# Fitting a nanobody to a YkgJ family protein

A tyrosine sits on a helix of the target, offering an aromatic ring to pack against and a hydroxyl for hydrogen bonding. Around it lie strands and loops rich in charged residues. The target is a YkgJ family cysteine cluster protein from a Deltaproteobacteria bacterium, and the binder is a 118-residue nanobody.

Target sequence: MSLDEFDSREIRCPRLGGEVNFKYCRTSEPPFCHRIIVCWAERMDIGTFLAENFTPEEIRSGLEKKSGDKLSQLLNIAAKSKS

Starting nanobody: EVQLVESGGGLVQPGGSLRLSCAASDYIFRNYGSGWYRQAPGKGREFVAAINRGGGTAYADSVKGRFTISRDNSKNTVYLQMNSLRAEDTAVYYCAALSHSYYGEDYWGQGTQVTVSS

Backbone model:
Amino acid sequence: MSLDEFDSREIRCPRLGGEVNFKYCRTSEPPFCHRIIVCWAERMDIGTFLAENFTPEEIRSGLEKKSGDKLSQLLNIAAKSKS
Amino acid sequence: EVQLVESGGGLVQPGGSLRLSCAASDYIFRNYGSGWYRQAPGKGREFVAAINRGGGTAYADSVKGRFTISRDNSKNTVYLQMNSLRAEDTAVYYCAALSHSYYGEDYWGQGTQVTVSS
């Protein structure tokens, strides 16, 4: 499967409240949206797509559930705005 | 300071076009997705369109086919091209920096008024 083969397929994204294309999901939350399997499993062979286009470490990192850490986000923004 | 600056709003006749711009800091542009939301008087804020750094896009059903979101990475700017405008598109349009995290905070611009009236 090539990286862009499914880019035009669409689903409804509950976070945005609208329809997204697959390109949005595979390029969000580097390396991809952490919900990508949950959202796309009934539309495509998402497991094979990920295995063919991402390293095992990227897949593990990308599927890891991440909580918002408000303090960490604020500190990161503040550090970057100083440069 | 983190800022999103919208421009390009105005008054336009039905069927007309406008292009909105949203300039962002380099940090925000690199680390957040970009989107447009709108709010008409007496209504809640409504999703319009989104684009991420990889070029993936999303559109609300009410604007799909009429509005196009794009980004210019060299200028840290996101555009919303609005064609075939209708009276129901009248709203304040907000640029948004959309967090990658489910629980992360989004950041919002101050808004630009779009009025579609004959």
């Amino acid at each position: 499967m090539s990286l862009d083969e499914f880019d035009s397929r669409e689903i409804r994204c509950p976070r945005l409240g609208g329809e997204v294309n697959f390109k949005y999901c595979r390029t969000s939350e580097p390396p991809f949206c952490h919900r990508i399997i949950v959202c796309w499993a009934e539309r495509m062979d998402i497991g094979t797509f990920l295995a063919e286009n991402f390293t095992p470490e990227e897949i593990r990192s990308g599927l890891e559930k991440k909580s918002g850490d408000k303090l960490s986000q604020l500190l990161n923004i503040a550090a970057k705005s100083k440069s | 300071e983190v800022q999103l600056v919208e421009s390009g709003g105005g008054l336009v006749q039905p069927g007309g076009s406008l292009r909105l711009s949203c300039a962002a800091s380099d940090y925000i542009f690199r680390n957040y997705g970009s989107g447009w939301y709108r709010q008409a008087p007496g209504k809640g804020r409504e999703f319009v369109a989104a684009i991420n750094r990889g070029g993936g896009t999303a559109y609300a059903d009410s604007v799909k086919g009429r509005f196009t979101i794009s980004r210019d990475n060299s200028k840290n700017t996101v555009y919303l091209q609005m064609n075939s405008l209708r009276a129901e598109d009248t709203a304040v349009y907000y640029c948004a920096a959309l967090s990658h995290s489910y629980y992360g905070e989004d950041y919002w611009g101050q808004g630009t008024q779009v009025t579609v009236s004959s």

Every complex here is a computed model, so every binding outcome is a prediction, not a measurement.

At the start, the nanobody's second binding loop, CDR2, rests Ala50 and Asn52 against that tyrosine, target Tyr24. Its framework Phe47 lies on target Leu16 and Gly18, and its CDR3 Asp106 forms a salt bridge with target Arg15. Each mutant makes its swaps in the best nanobody so far, the incumbent, and is compared with it.

## Around the binding loops

Should Tyr27Phe with Gly104Arg count as a gain in binding? No, the predicted effect is neutral. Neither position, in CDR1 and CDR3 respectively, has a lasting contact with the target before or after, which probably explains why removing a hydroxyl and adding a charge matter so little.

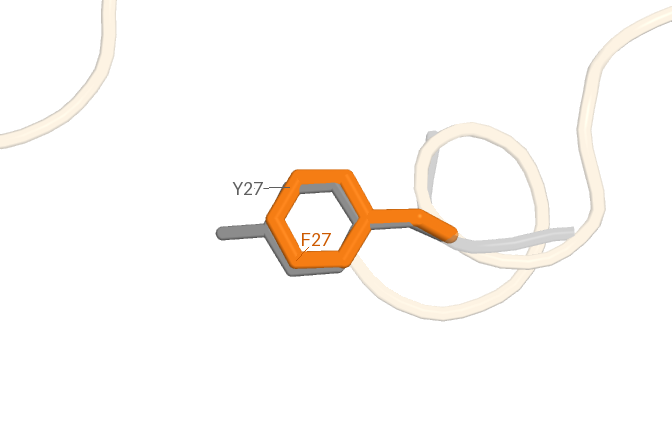
Tyr27Phe, with the old binder overlaid on the new pose, the old side chain gray and the new one orange; target residues, blue in close-ups, are too distant to appear. These views use one predicted model apiece and draw its polar contacts as dashes; a bond that most other predictions lack is treated as absent in the text.

Which way, if any, would Asn52Phe, Gly54Pro, Gly56Ala and Tyr102Thr move binding? Sharply downward, the prediction says. Binder Asn52 hydrogen-bonds to the backbone of target Tyr24 and to target Thr27 and Ser28, which a phenyl ring cannot do. That loss is a plausible cause, but the mutant cannot be placed reliably on the target, and any of the swaps could contribute.

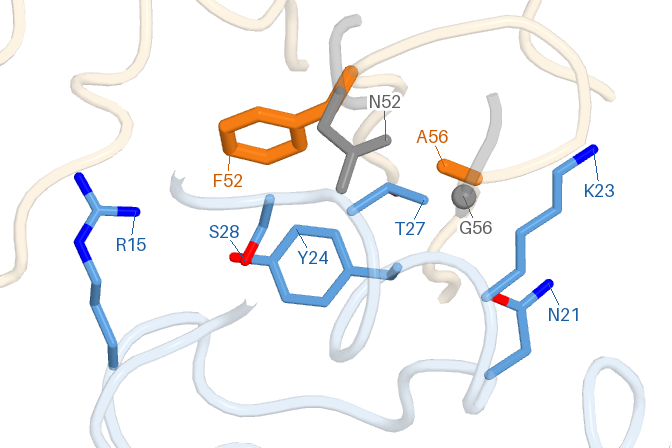
Asn52Phe and Gly56Ala, with target residues including Lys23, Tyr24, Thr27 and Ser28.

True or false: Tyr107Phe would boost affinity? False; modelled affinity stays level. This CDR3 position makes no consistent contact with either ring in place, so its hydroxyl appears dispensable.

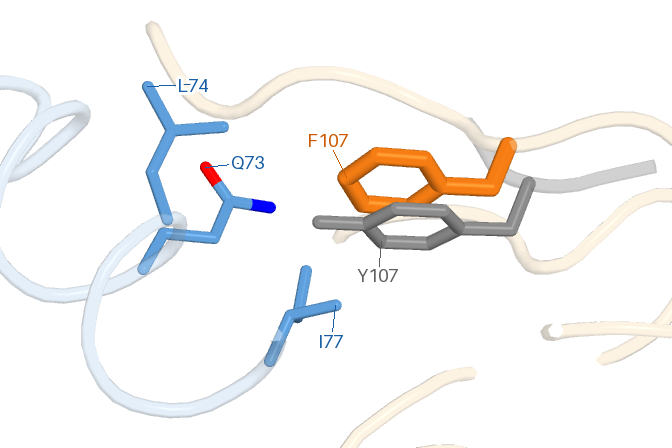
Tyr107Phe, with target Gln73, Leu74 and Ile77.

Would a mutant with Tyr27Phe, His100Trp, Tyr103Val and Tyr107Asp bind better or worse than the incumbent? Neither; it is predicted to bind about the same. The new Phe27 lies against target Ile77 and Ser81, and the new Trp100 against target Glu29 and Gln73. Binder Ser99 and Ser101 also gain hydrogen bonds to that glutamine, while binder Asn52 loses its bond to target Ser28. The added contacts bring no evident benefit, and the starting design stays.

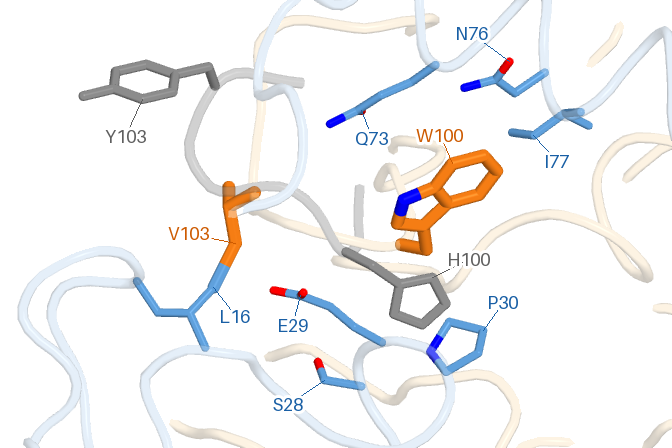
His100Trp and Tyr103Val, with target residues including Ser28, Glu29, Pro30 and Gln73.

## The Tyr24 helix of the target and nearby loops

Is Gly56Val a gain-of-binding swap? Yes, the predicted gain is large, and this mutant becomes the incumbent. Glycine only grazes the helix, whereas valine packs against target Lys23 and Tyr24. Its compact, branched side chain probably suits the lysine's hydrocarbon stem and the aromatic ring.

The whole nanobody also shifts. Its framework Tyr37 now meets target Leu16 and hydrogen-bonds to that residue's backbone, while binder Thr57 gives up its hydrogen bonds to target Asn21. Even a small side chain can rearrange contacts well beyond its own position.

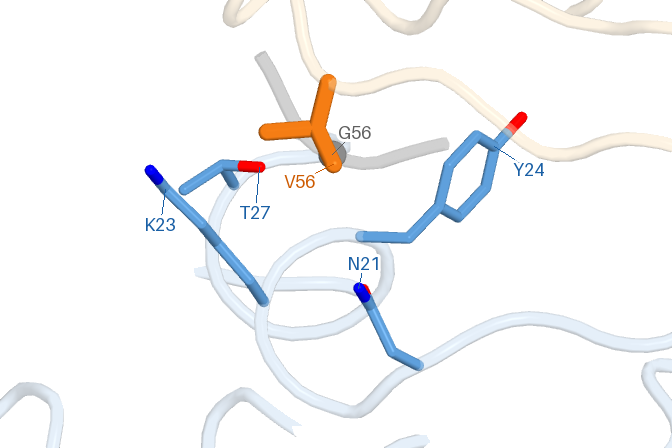
Gly56Val, with target Asn21, Lys23, Tyr24 and Thr27.

In what direction would Ser99Pro and Tyr107Phe move binding? In neither; predicted binding stays put. The backbone of binder Ser99 hydrogen-bonds to target Arg15, which proline merely brushes. The pose shifts, and binder His100 loses its packing against target Arg15 and Ser28. The contacts do not show why these losses are tolerated.

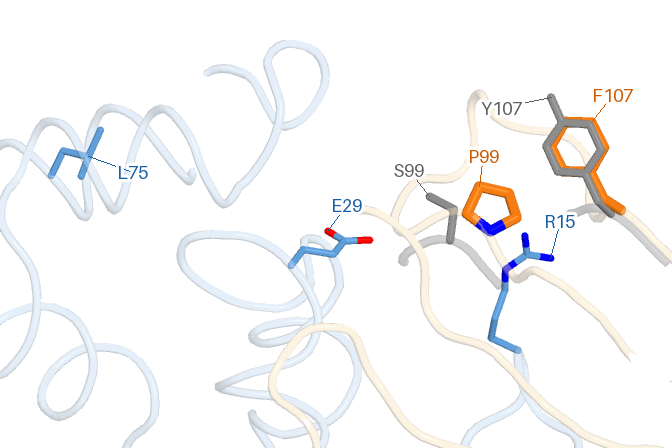
Ser99Pro and Tyr107Phe, with target Arg15, Glu29 and Leu75.

True or false: Val56Leu with Tyr103Trp would raise affinity? False; computed affinity goes down. Leucine still touches target Lys23 and Tyr24, while binder residue 103 trades target Lys66 and Ser67 for Ser72 and Gln73. The longer leucine may fit less neatly, or the tryptophan may draw CDR3 into a poorer position, but this pair cannot separate those possibilities.

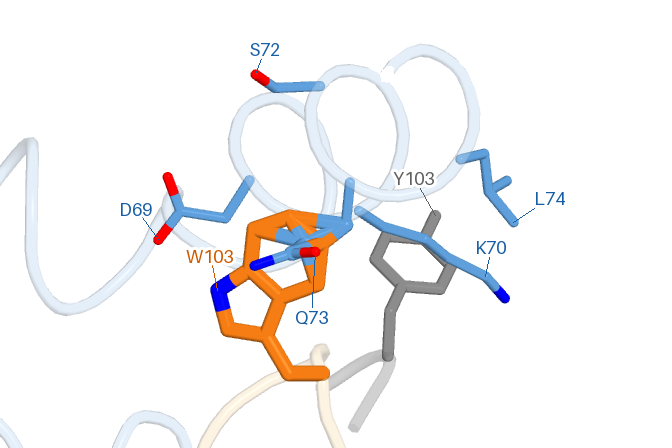
Tyr103Trp, with the old binder overlaid on the new pose, near target residues including Lys70, Ser72 and Gln73.

Would Asn52Thr with Tyr102Glu bind better or worse than the incumbent? Far worse, by prediction. In the incumbent, Asn52 hydrogen-bonds to the target's Tyr24 backbone and Thr27, and binder Tyr102 leans on target His34 and Lys65. Threonine is polar but may be too short to replace the amide. The mutant has no trustworthy pose in which to check that.

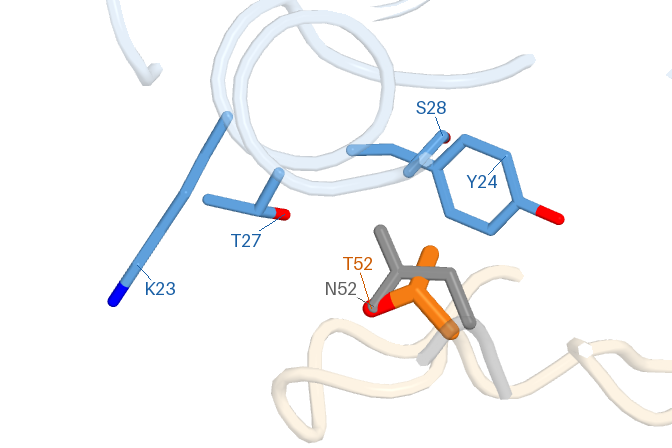
Asn52Thr, overlaid on the earlier design's pose, with target Lys23, Tyr24, Thr27 and Ser28.

Does Asn52Thr gain binding when paired with Tyr103Leu? No, it is predicted to lose a great deal. Again the model settles on no dependable arrangement. Binder Tyr102 is intact this time, so suspicion falls on the shared swap at position 52, although that swap is never made alone.

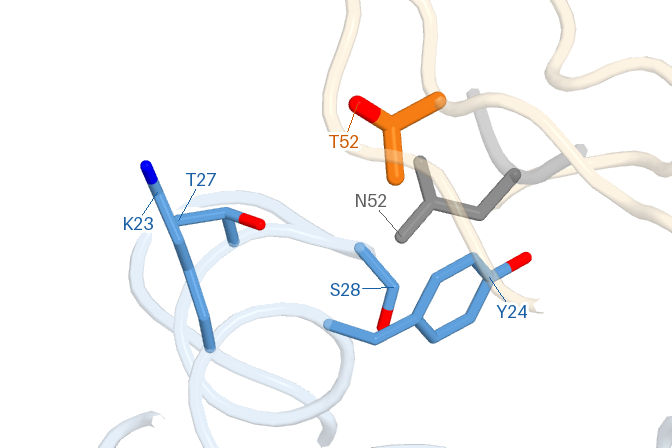
Asn52Thr, with target Lys23, Tyr24, Thr27 and Ser28.

Where would Tyr103Glu alone take binding? Nowhere much; the prediction holds steady. The ring's packing against target Lys66 and Ser67 gives way to a salt bridge with target Lys65. Beside this lysine-rich loop, a negative charge seems a fair exchange for aromatic surface.

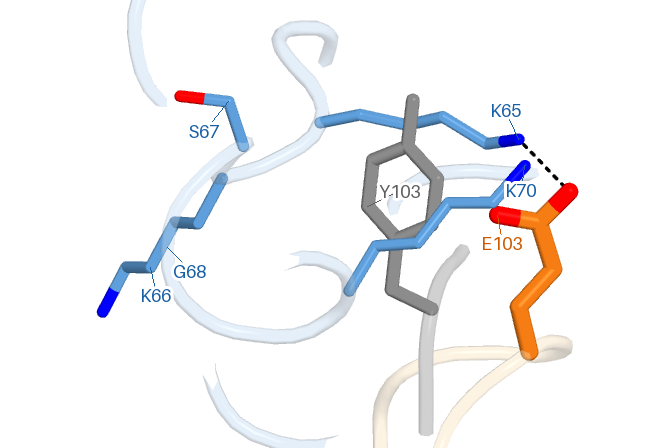
Tyr103Glu, with target Lys65, Lys66, Ser67, Gly68 and Lys70.

True or false: Ser99Val with Tyr107Val would improve affinity? False; expected affinity is about unchanged. Like proline, valine at binder position 99 loses the backbone hydrogen bond to target Arg15, and binder His100 sheds contacts with target Ser28 and His34. Binder position 107 remains unengaged. This incumbent apparently depends little on its Ser99.

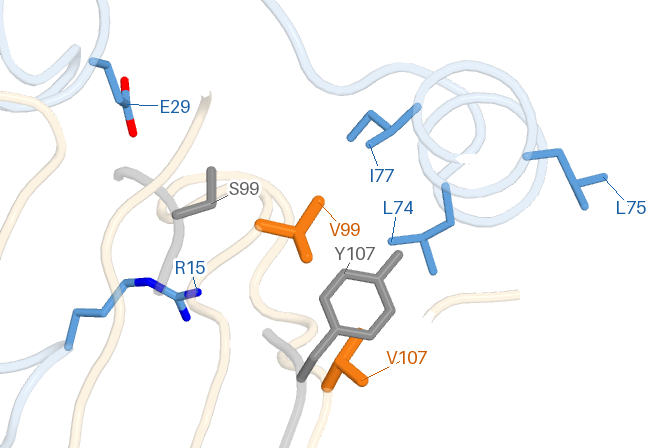
Ser99Val and Tyr107Val, with target Arg15, Glu29, Leu74, Leu75 and Ile77.

Would Asn52Ile with Gly54Tyr bind better or worse than the incumbent? Much worse, the model predicts, and it finds no convincing placement. Isoleucine cannot supply asparagine's side-chain hydrogen bonds. Binder Gly54 also makes a backbone-to-backbone hydrogen bond with target Thr27, which tyrosine might disturb by reshaping the loop. Either swap could be responsible.

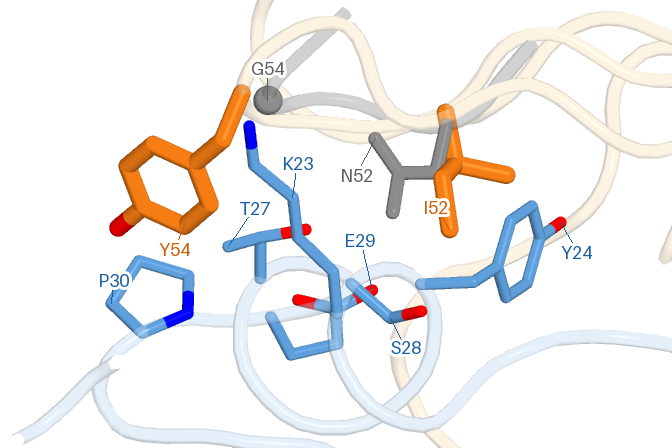
Asn52Ile and Gly54Tyr, overlaid on the earlier design's pose, with target residues including Tyr24, Thr27 and Ser28.

Should Val56Phe be considered a gain in binding? No, it brings a large predicted loss. The ring contacts target Lys23 and Thr27 but no longer packs against target Tyr24. Because this swap comes alone, it suggests that hydrophobicity is not enough here: the side chain must also fit the space.

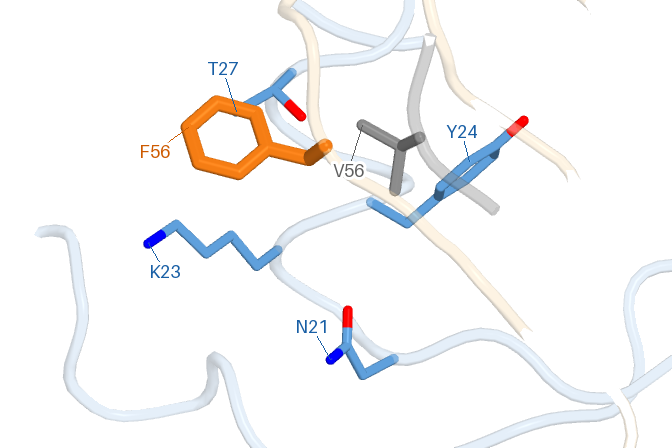
Val56Phe, with target Asn21, Lys23, Tyr24 and Thr27.

Which way would Val56Tyr and Tyr103Glu push binding? Downward, in the model. The new Tyr56 keeps target Lys23 but loses target Tyr24, and the new Glu103 finds no stable partner. Since Tyr103Glu alone is neutral in this incumbent, the bulky ring at position 56 is the likelier cause.

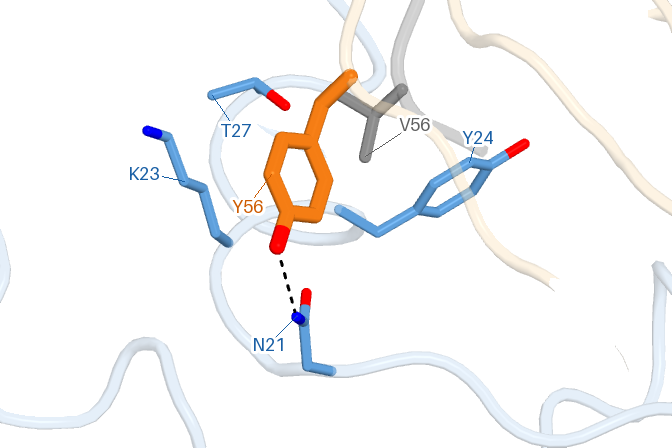
Val56Tyr, with target Asn21, Lys23, Tyr24 and Thr27.

## The target loop from Lys65 to Asp69

True or false: Arg30Ser with Ser99Arg would boost affinity? True, predicted affinity goes up, and both swaps join Val56 in the new incumbent. Binder Arg99 keeps the backbone hydrogen bond to target Arg15 and extends its long, positive side chain into a salt bridge with target Asp69. Binder Tyr32 also bonds to that aspartate, and binder Ser101 engages target His34.

Binder position 30 has no persistent contact either way. That makes Arg99 the more plausible contributor, though neither swap is tested alone.

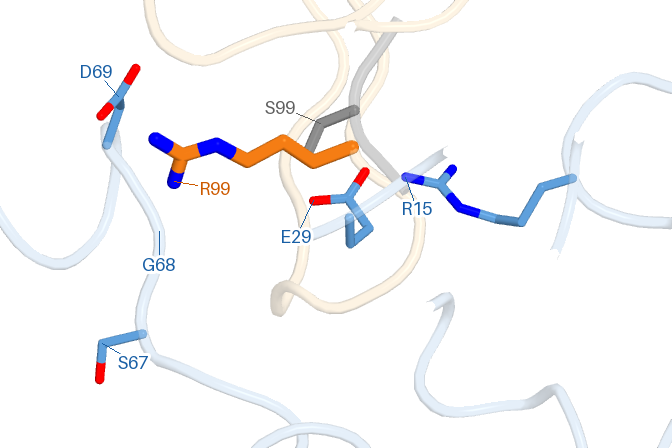
Ser99Arg, with target Arg15, Glu29, Ser67, Gly68 and Asp69.

Would Tyr103Val bind better or worse than this incumbent? Worse, according to the prediction. Binder Tyr103 now lies along target Lys65, Lys66 and Ser67, with its backbone hydrogen-bonded to that of Lys66. Valine retains only the Lys65 contact, and binder Tyr32 loses its bond to target Asp69. The same swap appears in an earlier neutral mutant, made when the tyrosine hardly met the target, so its cost probably depends on context.

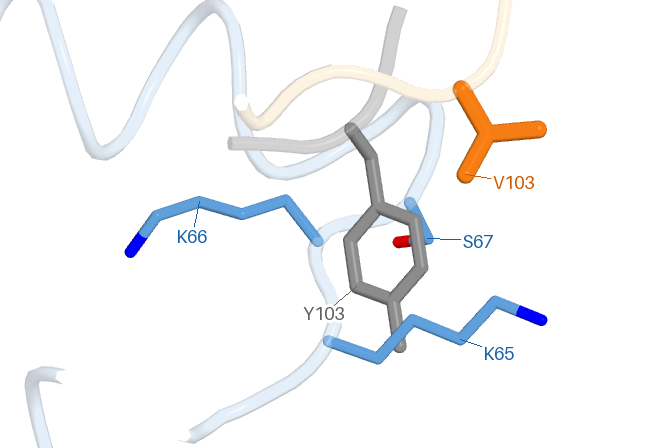
Tyr103Val, with target Lys65, Lys66 and Ser67.

Is Tyr27Asn a gain-of-binding swap? No, modelled binding weakens. Binder Tyr27, idle at the start, now packs against target Asp69 and hydrogen-bonds to it. Asparagine does neither, and binder Tyr32 and Arg99 lose their links to that aspartate too. The tyrosine seems to support a shared network around the negative charge.

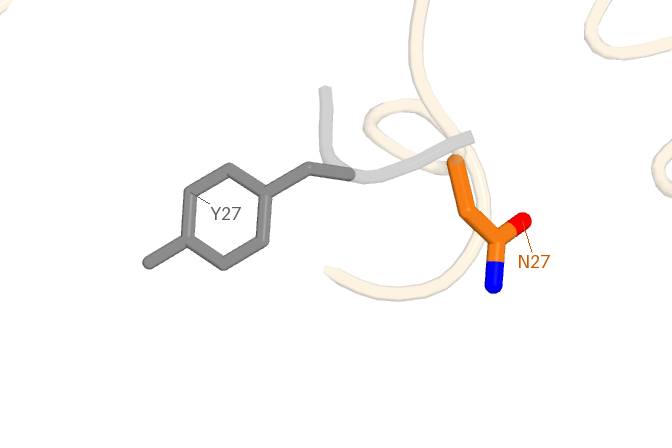
Tyr27Asn, with the old binder overlaid on the new pose and no target residue near enough to draw.

## Around target Arg15 and Leu16

In what direction would Gly33Ser, Gly54Glu, Leu98Met and Glu105Arg move binding? Upward, by prediction, and all four pass into the incumbent. The new Ser33 hydrogen-bonds to target Tyr24, Glu54 rests on target Thr27, and the flexible Met98 packs against target Arg15 and Leu16. Binder Arg105 has no regular partner, but it replaces a glutamate that sat near the like charge of target Asp69.

Binder Arg99 also adds a salt bridge to target Glu29, while binder Tyr32 loses its bond to target Asp69. Closer packing and less repulsion could both help, and no single swap can claim the gain.

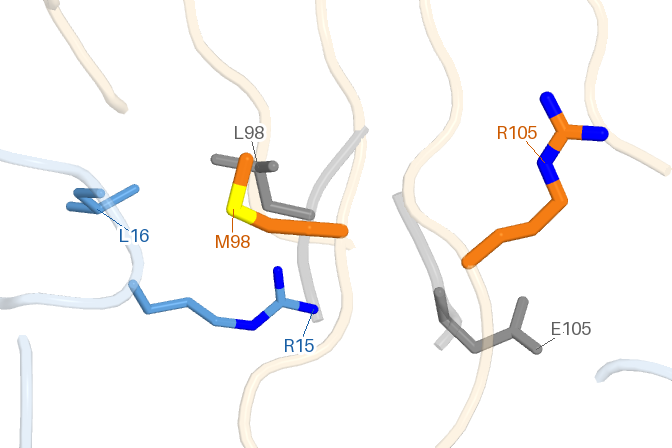
Glu105Arg and Leu98Met, with the old binder overlaid on the new pose, and target Arg15 and Leu16.

True or false: Ser33Gly, Glu54Leu, Met98Asp and Asp106Gln would strengthen binding? False; predicted affinity falls steeply. The new Asp98 forms a salt bridge with target Arg15, but the bridge from binder position 106 disappears. So do the methionine's packing and the serine's bond to target Tyr24, although the new Leu54 still touches target Thr27. Placing a charge near hydrophobic target Leu16 may add to the damage, but the causes cannot be separated.

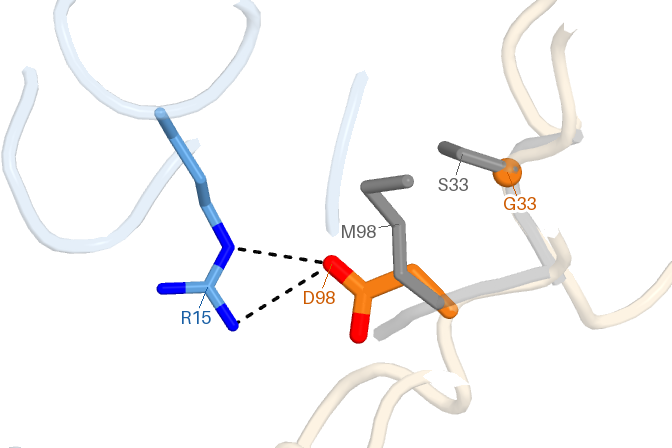
Met98Asp and Ser33Gly, with the old binder overlaid on the new pose, and target Arg15.

## The whole interface

The best design carries Arg30Ser, Gly33Ser, Gly54Glu, Gly56Val, Leu98Met, Ser99Arg and Glu105Arg. It is predicted to bind far better than the starting nanobody, and its interface is modelled with confidence.

Final sequence: EVQLVESGGGLVQPGGSLRLSCAASDYIFSNYSSGWYRQAPGKGREFVAAINREGVTAYADSVKGRFTISRDNSKNTVYLQMNSLRAEDTAVYYCAAMRHSYYGRDYWGQGTQVTVSS

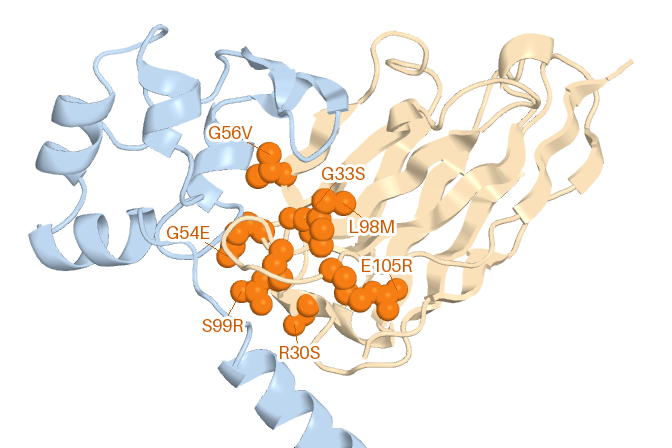
The final complex, with the target pale blue, the binder pale orange and side chains that differ from the start as orange spheres.

At the target's Tyr24 helix, the predictions favor a compact hydrophobic side chain at binder position 56 and a hydrogen-bonding amide at 52. Valine at 56 is the only improvement traced to a single swap. Every mutant lacking Asn52 fares far worse, though each carries other changes.

Around target Arg15 and Leu16, the favored design combines packing from binder Tyr37, Phe47 and Met98 with the negative charge of binder Asp106. It meets acidic target Glu29 and Asp69 with a long, positive Arg99, and target Tyr24 with a small, polar Ser33. Once Arg99 is present, tyrosines at binder positions 27 and 103 do better than the smaller replacements tried.

The predictions argue against aromatic rings at binder position 56 and against replacing Asn52. More tentatively, they disfavor acidic side chains at binder positions 98 and 105, where a charge would sit beside the target's hydrophobic Leu16 or its negative Asp69.